Researcher: This site mixes exposed aromatic and aliphatic side chains with arginines and acids, so a binder has to cover a greasy surface while accommodating the charges around it. The target is the putative DNA helicase Pif1 from Medicago truncatula, possibly a single domain of it.

The target sequence is: MLDMVPGEEKVYLSYDSPDERNVRGDAMDDVHTPEFLNTIVASGLPNHKLRLKEGVPVMLLRNLDTKNGLCNGTRLIITRMGRYVLEGKVISESNVGDRVFIPRLSLSPSDVRIPFKFQRKQFSLAV

The starting minibinder, 86 residues long, is: SKISSLEEKIEKFFDGIAQGENPEDFKEAANKLLKEADPTDEEILMEVLTENATELIKRLSDKEGDKFFDALEVLLDYADEKIAED

Co-folded model of the target and the binder:
């Protein structure tokens, strides 16, 4: 229901690339294009296309600052959206109300069901 | 343990921003920080940046925090520009 929230929507596309540490044990090298990598969905991996608006709740997919309560599963409200960083306000646990910054990270899925390694640079968030 | 030296460099970067230096000086400081970062340490670097930014922003007014956000954007925009040149 993102369309029900007032304000301008921003769309963040990830930057995906093959990891140089890939082992050539299969015939998938010629299909590891960014276009193919963009289609991959995995648990704990942020989506290639991330649609956000100010005021929407999101959930962290990575531990960013466990000392200050920014853990995998922490819920936030997006309060400001830049090109490279997001500002949020914590809405769960003991840090409710804290202003926080969320940068893009190069993330590699560790899911063994994905038979090759790649990097996705994206905000570690789920809507 | 490995993080302590990186934290000092990040703290110096944030100190420069807090002094209100112009955007050209931000680019020089950002370039120095990024030249010292190991690409394999990107996740650790961003965790340390987030922790230090979170601690500092708790002590800032809303307007000071908005200015701080703008400085982080300059850093990351410059880092993105630097990567594109390689």
């Amino acid at each position: 229901m993102l369309d029900m929230v007032p304000g301008e929507e921003k769309v963040y596309l990830s930057y995906d690339s093959p990891d140089e540490r890939n082992v050539r044990g299969d015939a998938m090298d010629d299909v590891h294009t960014p276009e193919f990598l963009n289609t991959i969905v995995a648990s704990g991996l942020p989506n290639h296309k991330l649609r956000l608006k100010e005021g929407v709740p999101v959930m962290l997919l990575r531990n960013l600052d466990t000392k200050n309560g920014l853990c995998n599963g922490t819920r936030l409200i997006i309060t400001r959206m830049g090109r490279y960083v997001l500002e949020g306000k914590v809405i769960s646990e003991s840090n409710v109300g804290d202003r926080v910054f969320i940068p893009r990270l190069s993330l590699s899925p560790s899911d063994v069901r994905i038979p090759f390694k790649f990097q996705r640079k994206q905000f570690s968030l789920a809507v | 343990s490995k993080i302590s030296s990186l934290e000092e460099k990040i703290e110096k970067f944030f100190d420069g921003i807090a002094q209100g230096e112009n955007p050209e000086d931000f680019k020089e400081a950002a370039n120095k920080l990024l030249k010292e970062a190991d690409p394999t340490d990107e996740e650790i670097l961003m965790e340390v940046l987030t922790e230090n930014a979170t601690e500092l922003i708790k002590r800032l007014s809303d307007k000071e925090g908005d200015k701080f956000f703008d400085a982080l954007e300059v850093l990351l925009d410059y880092a993105d520009e630097k990567i594109a040149e390689d």

Modeller: Every structure and outcome here is a computed prediction, not an assay result. The binder meets the target through its third and fourth helices. Each trial is compared with the baseline, the best design up to that point.

Researcher: Does changing binder aspartate 77 to glutamate, in helix 4, favour binding or disfavour it?

Modeller: It is predicted to favour it, and Glu77 enters the baseline. Asp77 lies against target Tyr84 and hydrogen-bonds to it, while the longer glutamate keeps only the packing. Binder Lys58 also loses its salt bridge to target Asp98, so the contacts don't explain the gain.

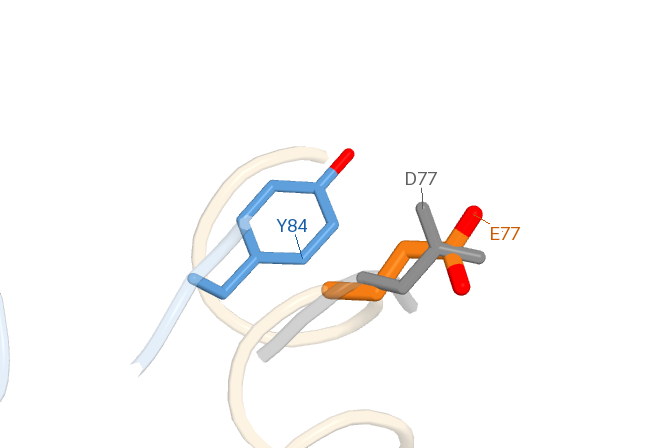
Aspartate 77 to glutamate beside target Tyr84, with the old side chain gray, the new one orange and target residues blue. In every panel, a dashed line is a polar contact in that particular model; the text follows the consensus of the predictions, so the two can differ.

Researcher: How is recognition affected by phenylalanine 68 to arginine with glutamate 73 to arginine, both in helix 4?

Modeller: Predicted recognition suffers badly. In the baseline, Phe68 rests on target Phe101, and Glu73 hydrogen-bonds to the target backbone from Arg83 to Val85. The variant cannot be placed reliably. Losing an aromatic contact or putting a cation against backbone amides could each be responsible.

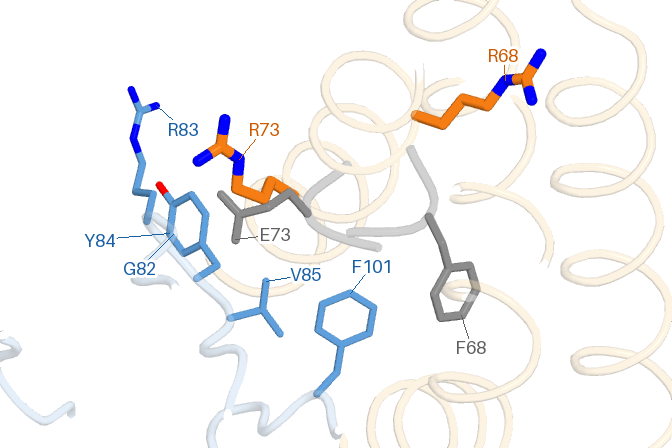
Phenylalanine 68 and glutamate 73 to arginine, with target Gly82 to Val85 and Phe101.

Researcher: Is the variant with asparagine 22 to histidine, in a binder loop, a stronger binder?

Modeller: No, it is predicted to be equivalent, so the baseline stands. Neither side chain makes lasting contact with the target, and the small shifts elsewhere seem unimportant.

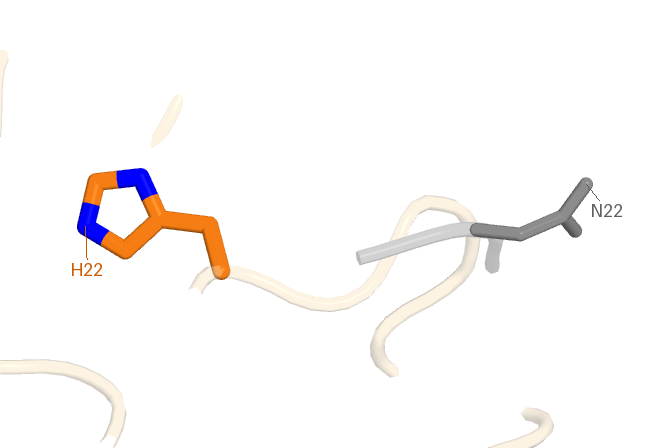
Asparagine 22 to histidine, with the old binder laid onto the new pose and no target residue close enough to draw.

Researcher: Does glutamate 77 to glutamine help binding or hurt it?

Modeller: Neither, the predictions suggest, and Glu77 stays. Both residues lean on target Tyr84. Since glutamine has similar reach and aspartate does less well, length may matter more than charge here.

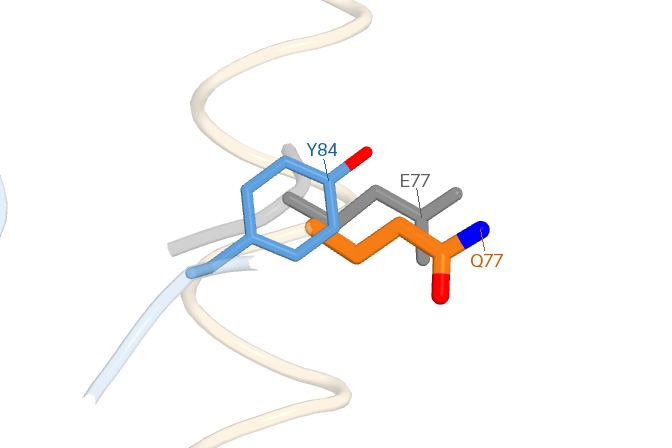
Glutamate 77 to glutamine beside target Tyr84.

Researcher: What does glutamate 73 to serine do to recognition?

Modeller: Recognition is predicted to suffer. Glu73 lies along target Gly82, Tyr84 and Val85 and bonds to that loop's backbone, whereas serine only grazes Val85. Helix 3 gains some packing, but apparently too little to replace a carboxylate seated against backbone amides.

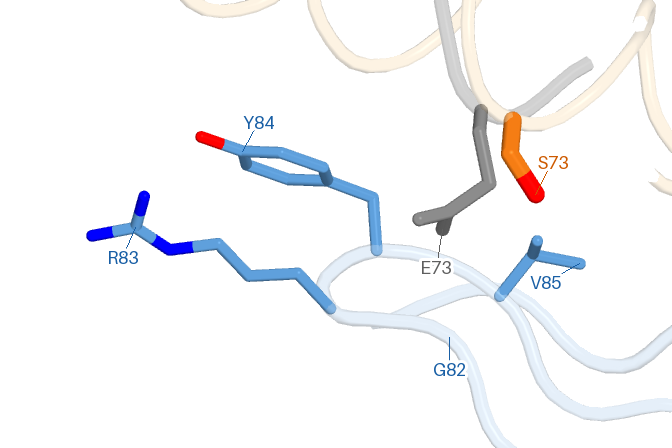
Glutamate 73 to serine, with target Gly82, Arg83, Tyr84 and Val85.

Researcher: Do glutamate 43 to lysine in helix 3 and leucine 72 to tryptophan in helix 4 make a stronger binder?

Modeller: No, an equivalent one in the model, and neither is kept. Lys43 gives up the salt bridge that Glu43 makes with target Arg62. The bulky Trp72 contacts target Val85 and Pro103 in place of the leucine's Phe101. There seems to be room for it, though the two changes could offset each other.

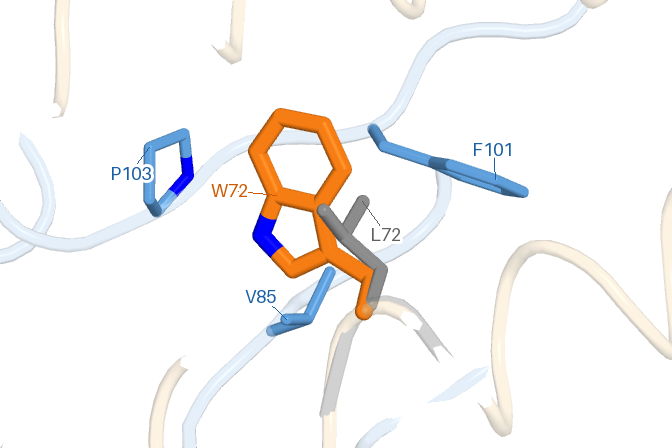
Leucine 72 to tryptophan, with target Val85, Phe101 and Pro103.

Researcher: Is aspartate 70 to serine, in helix 4, favourable or unfavourable for binding?

Modeller: Neither, by prediction, so Asp70 remains. Its salt bridge to target Arg80 disappears, and serine makes no contact in its place. That ion pair looks dispensable, perhaps because binder Asp66 also pairs with Arg80.

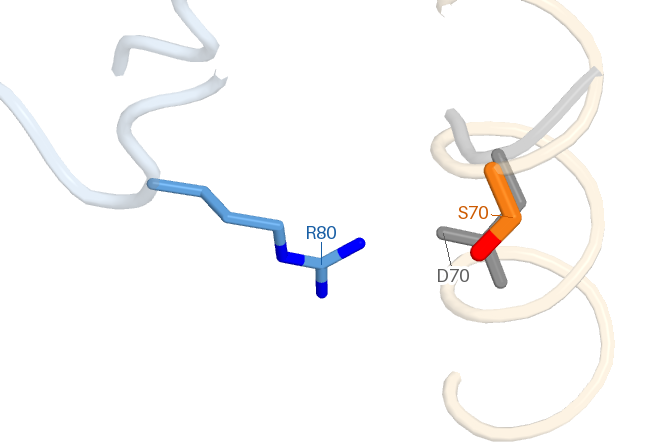
Aspartate 70 to serine beside target Arg80.

Researcher: How does recognition respond to threonine 54 to asparagine in helix 3, together with leucine 72 to isoleucine and glutamate 73 to aspartate?

Modeller: Predicted recognition improves, and all three join the baseline. Thr54 touches target Asn68. Asn54 also reaches Val100 and Phe101, and its amide hydrogen-bonds to the Phe101 backbone. Position 72 shifts from target Phe101 to Val85, while the shorter Asp73 preserves the backbone bonds from Arg83 to Val85. The added hydrogen bond is a plausible contributor, but no change is tested alone.

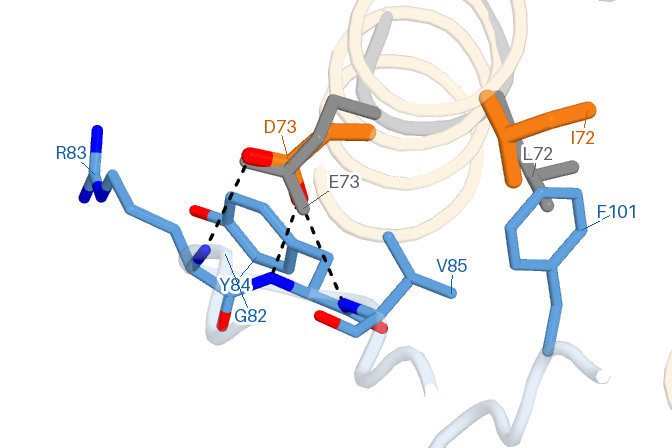
Glutamate 73 to aspartate and leucine 72 to isoleucine, with target Gly82 to Val85 and Phe101.

Researcher: Is the variant with leucine 76 to proline, in helix 4, stronger than that baseline?

Modeller: No, it is predicted to be weaker. Leu76 spans target Tyr84, Val85 and Pro103, while proline reaches only Tyr84. Binder Met46 loses its packing too. Proline lacks the amide hydrogen a helix needs, so distortion may add to the loss of hydrophobic cover.

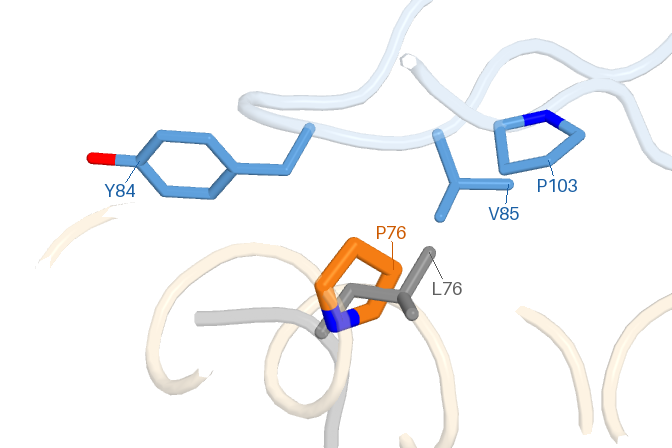
Leucine 76 to proline, with target Tyr84, Val85 and Pro103.

Researcher: Does methionine 46 to glutamine, in helix 3, favour binding or disfavour it?

Modeller: The model disfavours it. Met46 sits on target Pro103 and Leu105, whereas glutamine merely brushes Arg104, Leu105 and Lys121. A polar amide is probably a poor partner for that nonpolar patch.

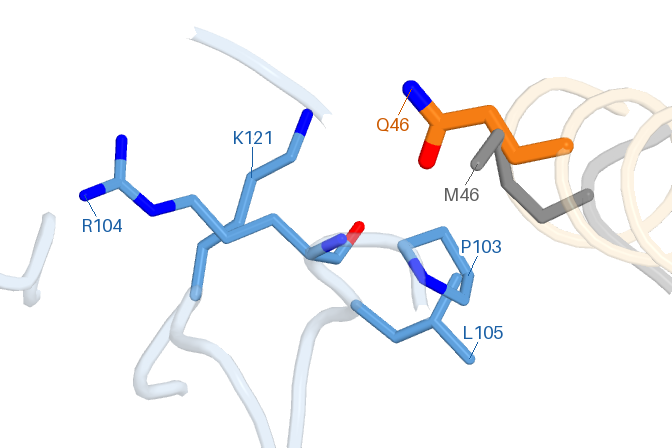
Methionine 46 to glutamine, with target Pro103, Arg104, Leu105 and Lys121.

Researcher: What happens to recognition with alanine 53 to glycine and arginine 59 to tyrosine in helix 3, plus aspartate 66 to glutamate in helix 4?

Modeller: It suffers in the prediction. Position 53 only skims target Phe101 either way, and position 59 stays off the target. Glu66 lies against target Arg80 but lacks the aspartate's salt bridges to Arg80 and Arg99. Binder Asn54 also loses its packing on Phe101. Glycine may loosen the helix, but the cause can't be singled out.

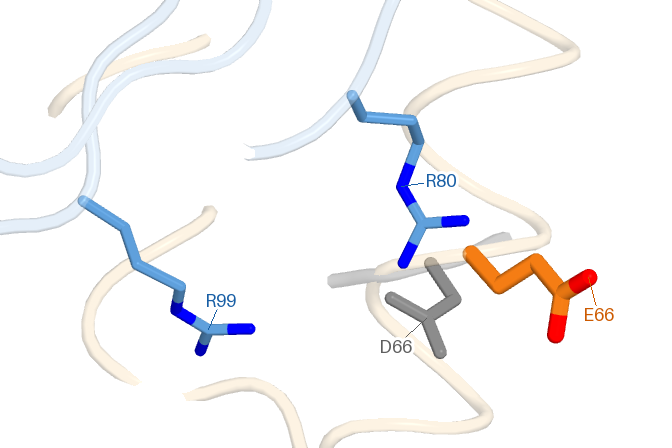
Aspartate 66 to glutamate, with target Arg80 and Arg99.

Researcher: Do glycine 20 to alanine, in a loop, and threonine 50 to isoleucine, in helix 3, give a stronger binder?

Modeller: Yes, a far stronger one by prediction, and both are carried forward. Position 20 is off the interface before and after. Ile50 meets target Pro103 as threonine does, but with hydrocarbon replacing the hydroxyl, which should suit a proline ring. Binder Ala53 settles onto target Phe101 and binder Asp62 pairs with target Arg99, while Met46 loses its packing. Ile50 is the likelier cause, though Ala20 could act through the fold.

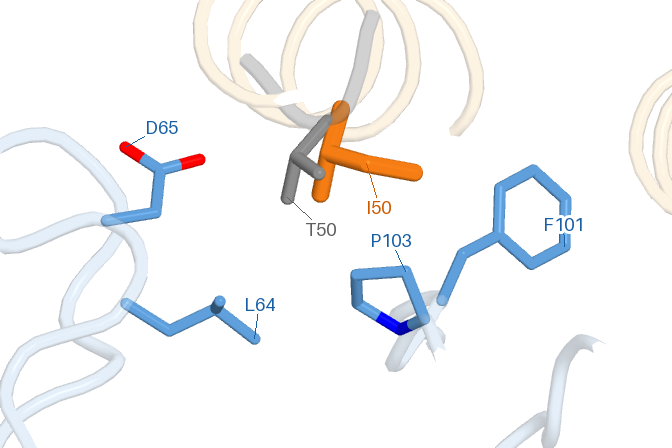
Threonine 50 to isoleucine, with target Leu64, Asp65, Phe101 and Pro103.

Researcher: In helix 3, do asparagine 54 to arginine, isoleucine 57 to methionine and lysine 58 to tyrosine favour binding?

Modeller: They strongly disfavour it in the model. In the baseline, Asn54 bonds to the backbone of target Phe101, Ile57 covers Arg99 and Phe101, and Lys58 hydrogen-bonds to Asn68. No dependable bound arrangement emerges for the variant, so crowding by the longer or bulkier side chains is only a guess.

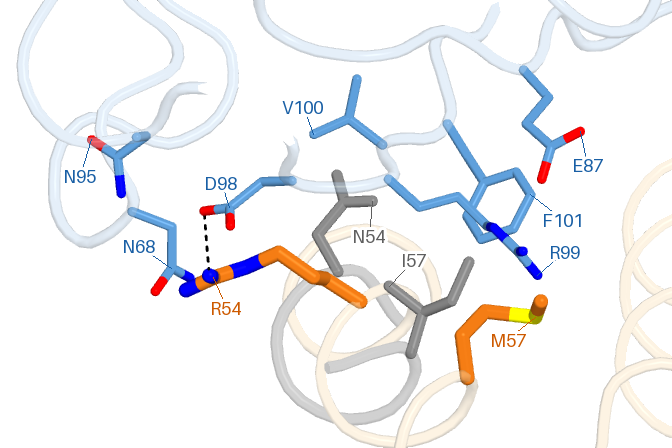
Asparagine 54 to arginine and isoleucine 57 to methionine, with target Asn68, Glu87, Asn95 and Asp98 to Phe101.

Researcher: How does recognition fare with glutamate 51 to aspartate and isoleucine 57 to leucine in helix 3, and phenylalanine 69 to tyrosine in helix 4?

Modeller: Predicted recognition falls sharply. Asp51 loses the glutamate's contacts with target Asp65 and Asn68 and hardly reaches Leu64. Leu57 keeps the isoleucine's partners and adds Val100. Phe69 nestles among target Arg80 to Gly82, Val85 to Glu87 and Phe101. Tyrosine hydrogen-bonds to the backbone there but no longer packs against Met81 or Gly82, and binder Asp66, Ile72 and Asp73 lose some packing. The hydroxyl may disturb a close fit, though the other changes could share the blame.

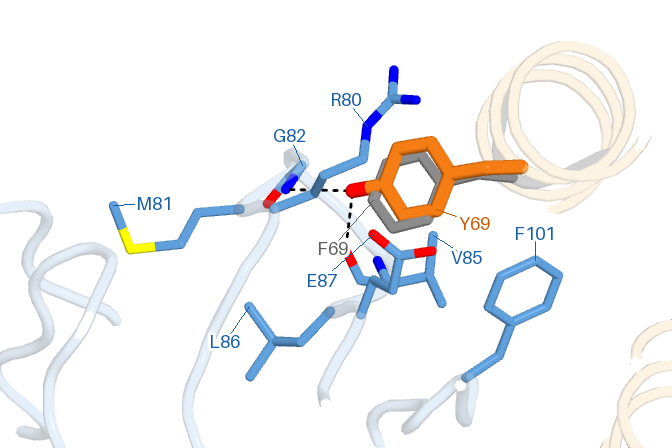
Phenylalanine 69 to tyrosine, with target Arg80 to Gly82, Val85 to Glu87 and Phe101.

Researcher: Is binding stronger with glutamate 51 to threonine, glutamate 77 to lysine and, in helix 4, aspartate 80 to glutamate?

Modeller: No, it is predicted to be much weaker. Thr51 still touches target Asp65 but drops the bond to Asn68. Glu77 pairs with target Arg83 in this baseline; lysine keeps only the Tyr84 packing and may repel that arginine. Binder Glu80 retains the salt bridge to target Lys121 and adds Arg104, but loses the hydrogen bond to Tyr84. Any of these losses could contribute.

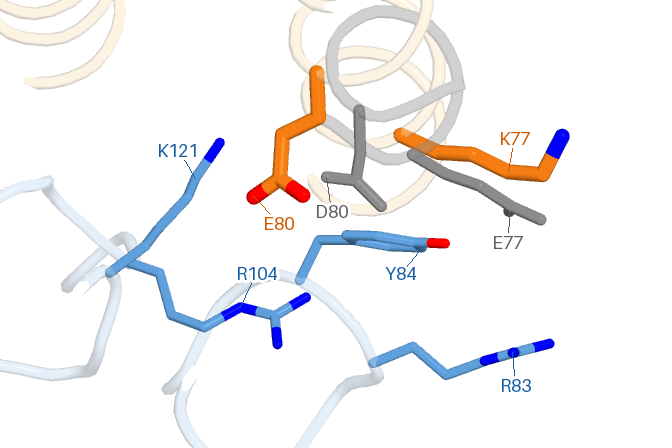
Aspartate 80 to glutamate and glutamate 77 to lysine, with target Arg83, Tyr84, Arg104 and Lys121.

Researcher: Do alanine 37 to valine in a loop, with aspartate 66 to glutamate and alanine 79 to isoleucine in helix 4, favour binding or disfavour it?

Modeller: Neither, it seems from the model, and none is kept. Positions 37 and 79 stay clear of the target. Glu66 again touches target Arg80 without the salt bridges to Arg80 and Arg99. Those pairs may therefore be expendable, which casts suspicion on Gly53 or Tyr59 in the earlier trial, although the baseline differs.

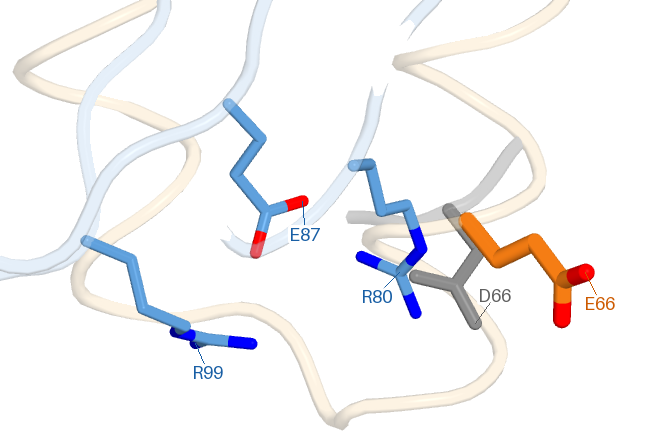
Aspartate 66 to glutamate, with target Arg80, Glu87 and Arg99.

Researcher: Which design is best overall?

Modeller: The one carrying Ala20, Ile50, Asn54, Ile72, Asp73 and Glu77. It is predicted to bind far better than the start, with a confidently modelled interface.

Its sequence is: SKISSLEEKIEKFFDGIAQAENPEDFKEAANKLLKEADPTDEEILMEVLIENANELIKRLSDKEGDKFFDAIDVLLEYADEKIAED

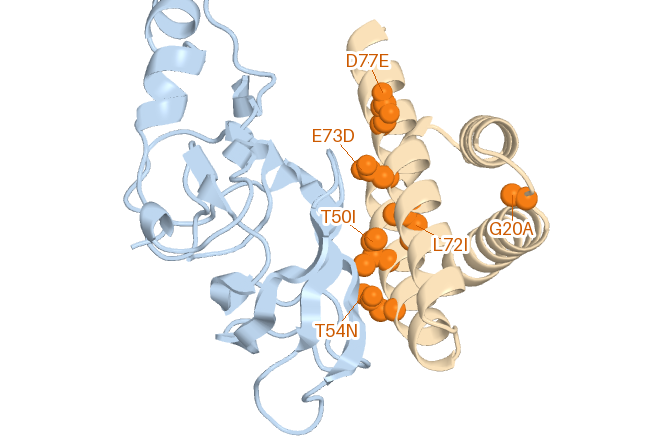
The final complex, with the target pale blue, the binder pale orange and side chains that differ from the start as orange spheres.

Researcher: What does this target want from a binder?

Modeller: The predictions favour hydrophobic cover over target Val85, Phe101 and Pro103, supplied by binder Ile50, Ile57, Phe68, Phe69, Ile72 and Leu76. They also favour polar groups that meet the target's backbone: an acid at binder position 73 for Arg83 to Val85, and probably asparagine at 54 for Phe101. Glutamate or glutamine suits position 77, against target Tyr84. The salt bridges from binder positions 66 and 70 appear less important.

Serine at 73, proline at 76 and glutamine at 46 each weaken predicted binding on their own. Positive charge at 68, 73 or 77, a shorter residue at 51, tyrosine at 69 and more bulk around 54 to 58 also look worth avoiding, though that evidence comes only from combined changes.